User: The target is the bacterial RNA polymerase sigma factor CnrH: MKIDIYSDNDSLIASLKKGDEKAYAYLMDTHYQKLCIYANSLIRNLFAAEDIVQNVFVRLWEQRIKLKSDQSLKSFLYKSVYNEFIDQYRKNQSLSTLEKSYFDALNAVVLDDDTETFERVMSVINREIQNLPPKCKEVFILSKKEGLTNAEIADYLKVTVKAVEAQITKAFSLLSASLEEKGRTILFLLFGHGKL

The starting design is an 87-residue minibinder: MLREFLRYLRAVIRNLRPEEAFEKMTRIMKRFYRKAVRSIRRSGLSSRKTSRLIKELKKDFDALYILFKYLLARREERYRRRRRRRR

A model of the two together, with the target as the first chain:
Amino acid sequence: MKIDIYSDNDSLIASLKKGDEKAYAYLMDTHYQKLCIYANSLIRNLFAAEDIVQNVFVRLWEQRIKLKSDQSLKSFLYKSVYNEFIDQYRKNQSLSTLEKSYFDALNAVVLDDDTETFERVMSVINREIQNLPPKCKEVFILSKKEGLTNAEIADYLKVTVKAVEAQITKAFSLLSASLEEKGRTILFLLFGHGKL
Amino acid sequence: MLREFLRYLRAVIRNLRPEEAFEKMTRIMKRFYRKAVRSIRRSGLSSRKTSRLIKELKKDFDALYILFKYLLARREERYRRRRRRRR
């Protein structure tokens, strides 16, 4: 038996309700990294983003019996990440009306078409990142997926900070040119932060 | 319960090297599992209820173990990058 039985949302939910650990592993293989990217776009701290995603997966496991076959696990996971972020943010500081509106807008973009469109666009963005010229791709991944500062990247690659900045700018230009409008919006929401 | 245990384990392994973190996490999870099984067996429940609860507990710990493998794999990747930067 292979992972194909887990690709159907209803079958995956049924397996999770039975306590099938392979179904849980499949769910994480499919979503964990994308959820971390989303969480990091909110909290802007890679370590804290992983904490949020970990809490979401544990909560899903604890409450697996309550999962309903008419709900999208993708949408549930993204909504759960947003809610966990909001809860943590409120414990640490007051959330301004403008900040709340920004995060609500980002969450709305993620859930616009029941998350199928968001994840499809994310897959396209990831593919285009892999198609970037080698230097450009490496700098972009270090900056936006690994969370290194421009100075750290420059030191790691033995180049100037200006060279790193130029490669990041080039990466955004190339990615923007290869994406449709919705893709460009999601790209900047996740990695550009506030350039809309 | 599981979220509190997850938070505890993350705190314990936070500053450990990746190899040390994996070993300590595994040891702590095994110890907690054994204590929980002992507690269930001492509870006075029927043999059928005891077996069912232990089966559910195992599912919970297998799920946590999977989750920690993802956490530690990403920590190891970041750790290797930072050591390379300091070279």

How does it sit on the target?

Reply: Every structure and outcome here comes from computational prediction, with no experiment to confirm it. The binder's helix 3 lays A63, I66, L67 and Y70 across a largely hydrophobic patch that includes target Y24, M28, Y32, F57 and W61. Further along, its arginines reach target E50, E146 and Y156. Helix 1 runs beside target V58 and pairs R10 with target D51.

User: Round 1 changes the binder's A to F at position 63 and I to L at position 66. What happens?

Reply: Predicted affinity increases, and this becomes the working design. A63 reaches only target Y24 and W61, whereas F63 also meets M28, F57 and V58. L66 keeps target A25 and M28 and trades E21 for Y24. The ring plausibly fills hydrophobic space that alanine leaves empty, though the two mutations share the credit.

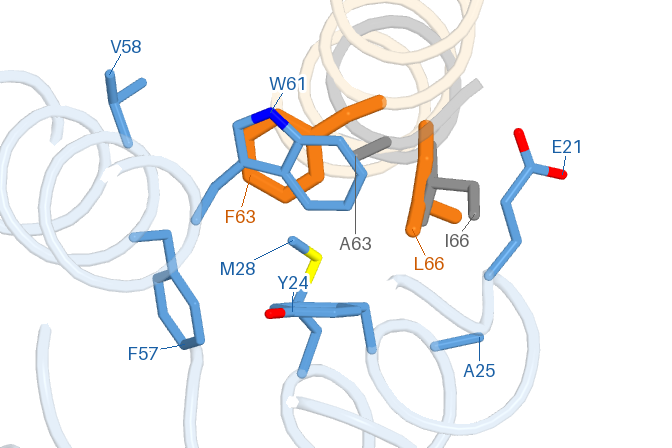
A to F at position 63 and I to L at position 66, with old side chains gray, new ones orange, and target residues including Y24, M28 and W61 blue. Only one of the repeated predictions is pictured each time, with dashes for its possible hydrogen bonds; the text counts only contacts that most of the models share.

User: What about M to F at position 1 with L to F at position 6?

Reply: The pair scores below the working design and is dropped. In helix 1, F6 adds target V58 to leucine's Q54 contact. The loop residue at position 1 goes from grazing target E62 to grazing Y102, L189 and L196. The binder shifts, perhaps to accommodate the added bulk.

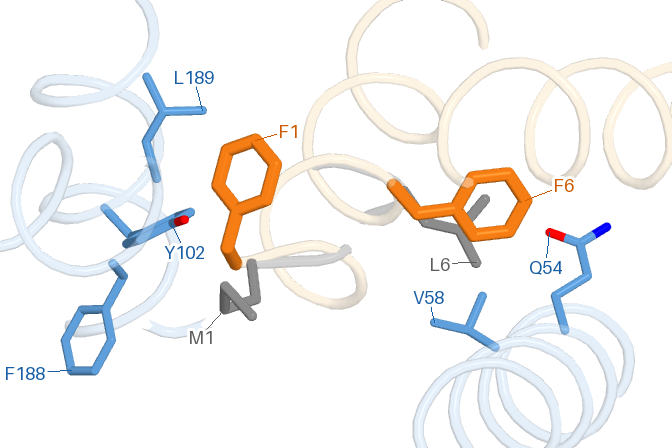
M to F at position 1 and L to F at position 6 near target Q54, V58 and Y102, with the old binder overlaid on the new pose.

User: And L to V at position 66 alone?

Reply: Predicted affinity decreases, so leucine stays. L66 lies against target Y24, A25 and M28, while V66 meets E21 and A25. The shorter, branched valine probably reaches less well into the hydrophobic patch.

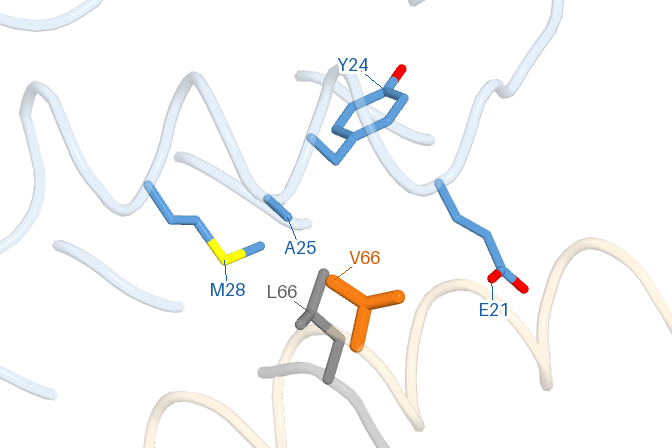
L to V at position 66 beside target E21, Y24, A25 and M28.

User: Round 4 combines L to V at position 66 with R to G at position 84. How does it fare?

Reply: It underperforms in silico and is set aside. V66 retains only target M28. Near the end of helix 3, glycine gives up arginine's hydrogen bond and packing with target Y156, and may loosen the helix. Valine already costs something alone, so glycine's share is unclear.

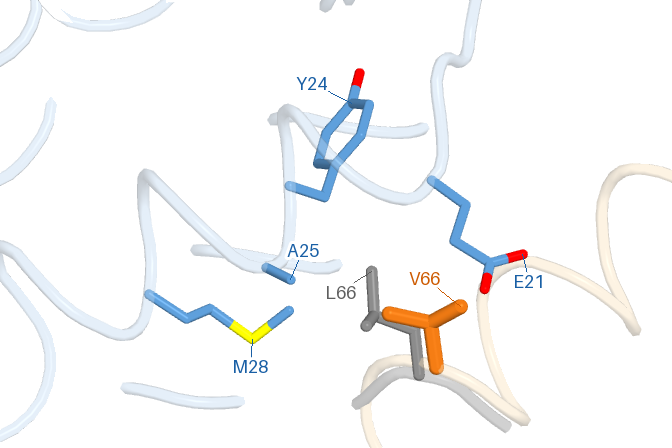
L to V at position 66 with target Y24, A25 and M28.

User: What follows from F to W at position 63 and L to D at position 67?

Reply: Predicted affinity decreases sharply, and neither is kept. F63 and L67 normally cover the patch around target M28, but this variant cannot be placed reliably, so its contacts are unknown. Burying aspartate's charge could be costly, and tryptophan could be too large.

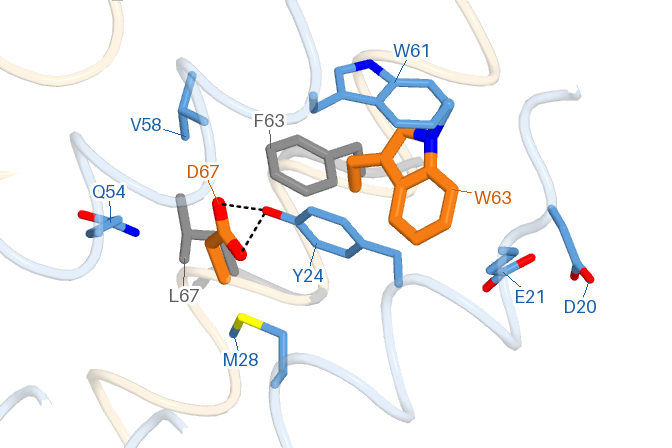
F to W at position 63 and L to D at position 67, with target Y24, M28, Q54 and W61.

User: How about K to R at position 59 and E to P at position 77?

Reply: Together they are predicted to diminish binding, so the working design stands. R59 rests on target W61 as lysine does, but also approaches the like-charged target R64. E77 has no lasting partner, and P77 only brushes target E146. Charge repulsion and proline's disruption of helix 3 are both plausible causes.

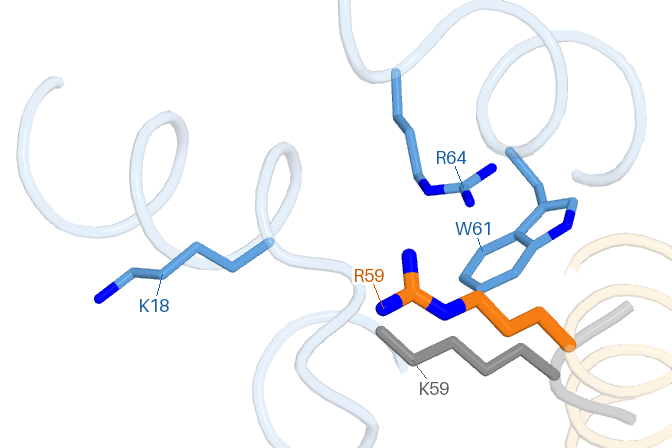
K to R at position 59 near target K18, W61 and R64.

User: Round 7 brings F to N at position 63 and R to L at position 74. What is the result?

Reply: It scores far below the working design and is discarded. The mutations remove the ring that sits among the target's aromatics and the charge that pairs with target E50. No dependable bound arrangement emerges, so either loss might be responsible.

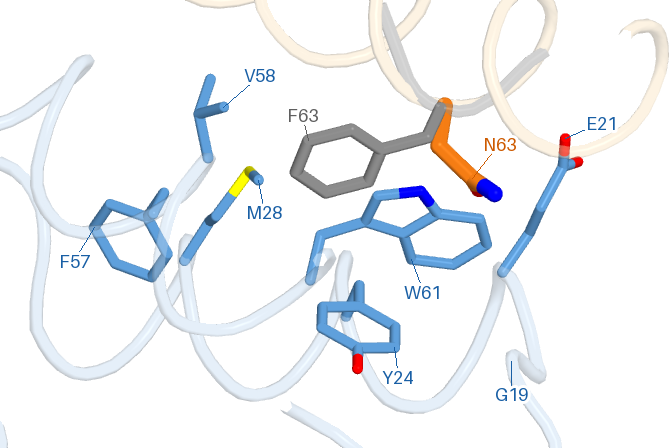
F to N at position 63, overlaid on the earlier pose, with target Y24, F57 and W61.

User: And R to K at position 3 with L to W at position 67?

Reply: This variant underperforms in silico and is not kept. R3 touches target V58 and forms a salt bridge with E62, whereas K3 meets target N55 and sits near the positive R59. W67 adds target Y32, F57 and a hydrogen bond to Q54, but binder F63 and L66 lose some of their own contacts. Tryptophan may be crowding its neighbours.

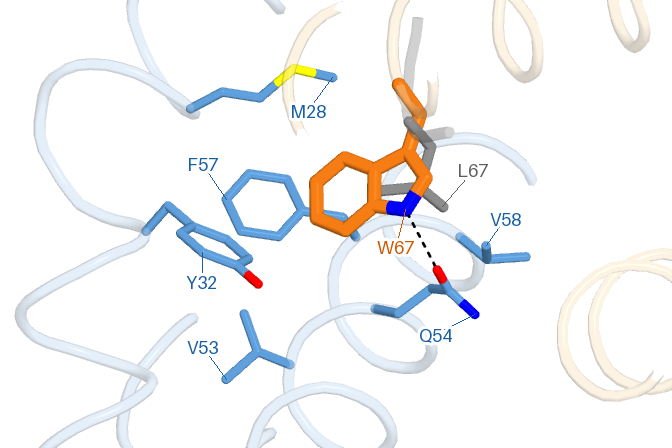
L to W at position 67 among target M28, Y32, Q54 and F57.

User: What do R to K at position 75 and R to E at position 78 do?

Reply: Predicted affinity is essentially unchanged, and both arginines stay. K75 loses arginine's packing on target F47 and salt bridge to E50, while position 78 loses only glancing contacts. A new salt bridge from binder R14 to target D51 may compensate.

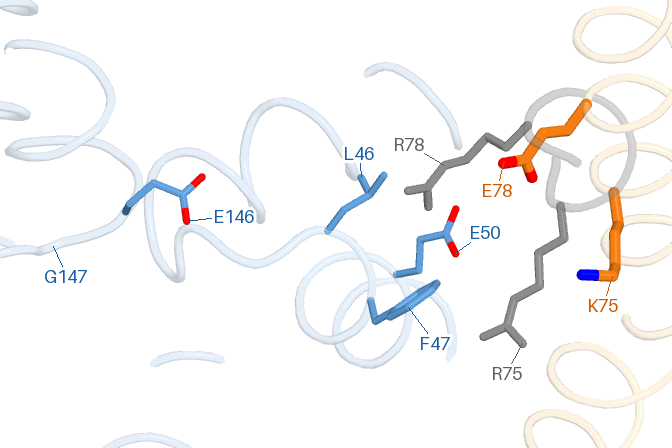
R to K at position 75 and R to E at position 78 near target F47, E50 and E146.

User: Round 10 tries L to V at position 67 and R to Q at position 75. Where does it land?

Reply: It scores below the working design, which is retained. V67 still meets target M28 and Q54, while Q75 lets go of target F47 and E50. Losing those contacts is tolerated in round 9, so a looser fit by valine is a reasonable suspicion, though it is not tested alone.

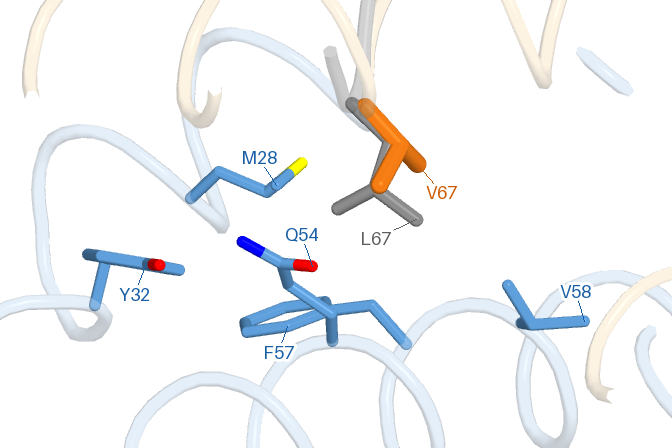
L to V at position 67 beside target M28, Q54 and F57.

User: What about L to V at position 71?

Reply: This mutation is predicted to boost binding and joins the working design. Both side chains touch target Q54, but valine exchanges the charged target E50 for Y32, arguably a better partner for a nonpolar group. Elsewhere, binder R3 gains a salt bridge to target E84, so the benefit may not be purely local.

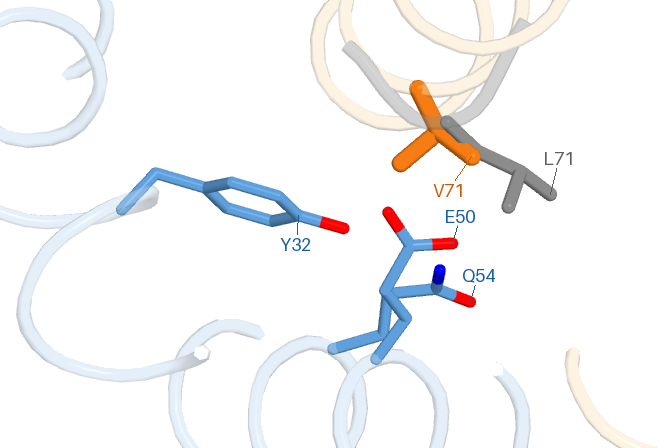
L to V at position 71 with target Y32, E50 and Q54.

User: And R to K at position 3 with V to L at position 71?

Reply: Predicted affinity decreases, so R3 and V71 remain. L71 returns from target Y32 to E50, reversing the previous round. K3 lacks the salt bridge to target E84 yet stays near the positive R59, which may add to the cost.

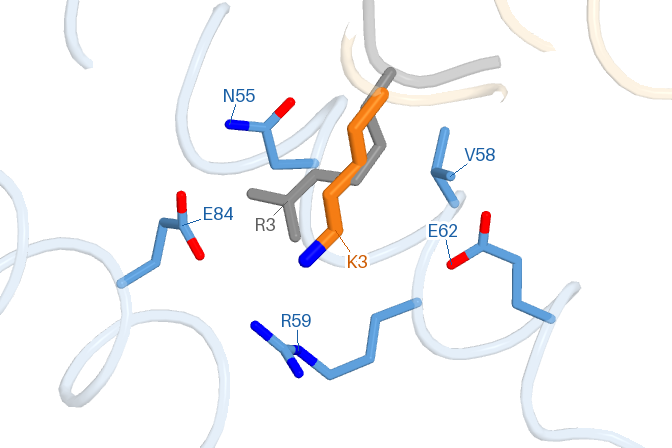
R to K at position 3 near target V58, R59 and E84.

User: Round 13 has R to E at position 82 and R to Y at position 85. What comes of it?

Reply: The pair is predicted to diminish binding and is dropped. E82 loses arginine's contact with target Y156. Y85 lies against target L142 and Y156 but forfeits the salt bridge to E138. This region carries several acidic residues, so it probably prefers a positive partner.

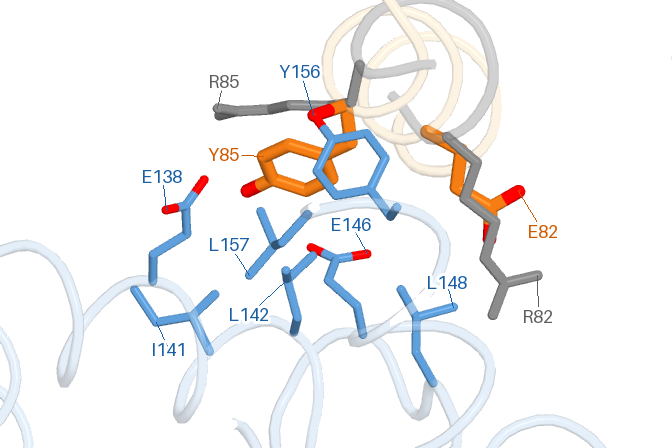
R to E at position 82 and R to Y at position 85, with target E138, L142, E146 and Y156.

User: How do R to F at position 10 and Y to M at position 70 compare?

Reply: They underperform the working design in silico, and neither carries forward. F10 touches target Q54 but cannot make arginine's salt bridge to D51 or hydrogen bonds to Q54 and N55. M70 keeps target M28 and Y32, losing D29 and a hydrogen bond to the M28 backbone. Either set of losses could matter.

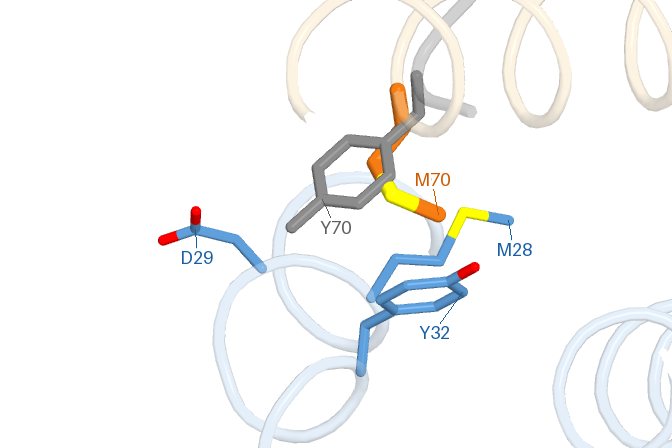
Y to M at position 70 beside target M28, D29 and Y32.

User: What about L to A at position 6 with Y to F at position 70?

Reply: This variant outperforms the working design in silico and replaces it. F70 keeps tyrosine's packing on target M28, D29 and Y32 without the backbone hydrogen bond, suggesting that the hydroxyl is dispensable. A6 withdraws from target Q54 and only skims V58, while binder R10 now packs against Q54. Alanine may make room for it, but neither mutation is isolated.

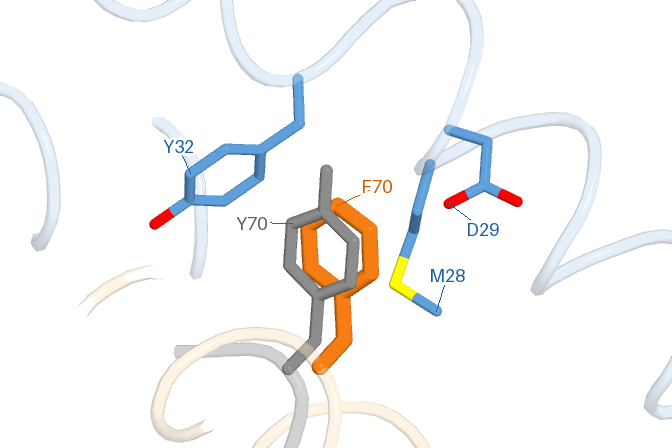
Y to F at position 70 beside target M28, D29 and Y32.

User: Which design is best overall?

Reply: The round 15 design, which scores far above the start and has a confidently predicted interface. It carries A6, F63, L66, F70 and V71: MLREFARYLRAVIRNLRPEEAFEKMTRIMKRFYRKAVRSIRRSGLSSRKTSRLIKELKKDFDFLYLLFKFVLARREERYRRRRRRRR

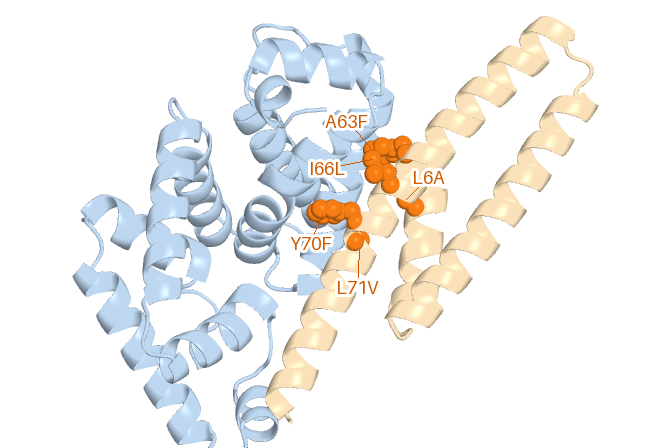
The whole final complex, with the target pale blue, the binder pale orange, and side chains that differ from the start as orange spheres.

User: What does this target want from a binder?

Reply: The predictions favor a closely fitted hydrophobic face on helix 3: phenylalanine at 63 against target Y24, F57, V58 and W61, leucine at 66 and 67, and phenylalanine at 70 with valine at 71 against target Y32. Only the preferences at 66 and 71 rest on single mutations.

Around that core, they favor arginines facing acidic residues: binder R3 with target E84, R10 with D51, and R81, R82 and R85 with E146 and E138. A small side chain suffices at position 6, and positions 75 and 78 tolerate some change.

They disfavor valine at 66 and, on the evidence of paired mutations, polar or oversized residues at 63 and 67, extra bulk early in helix 1, proline within helix 3, and loss of positive charge near its end.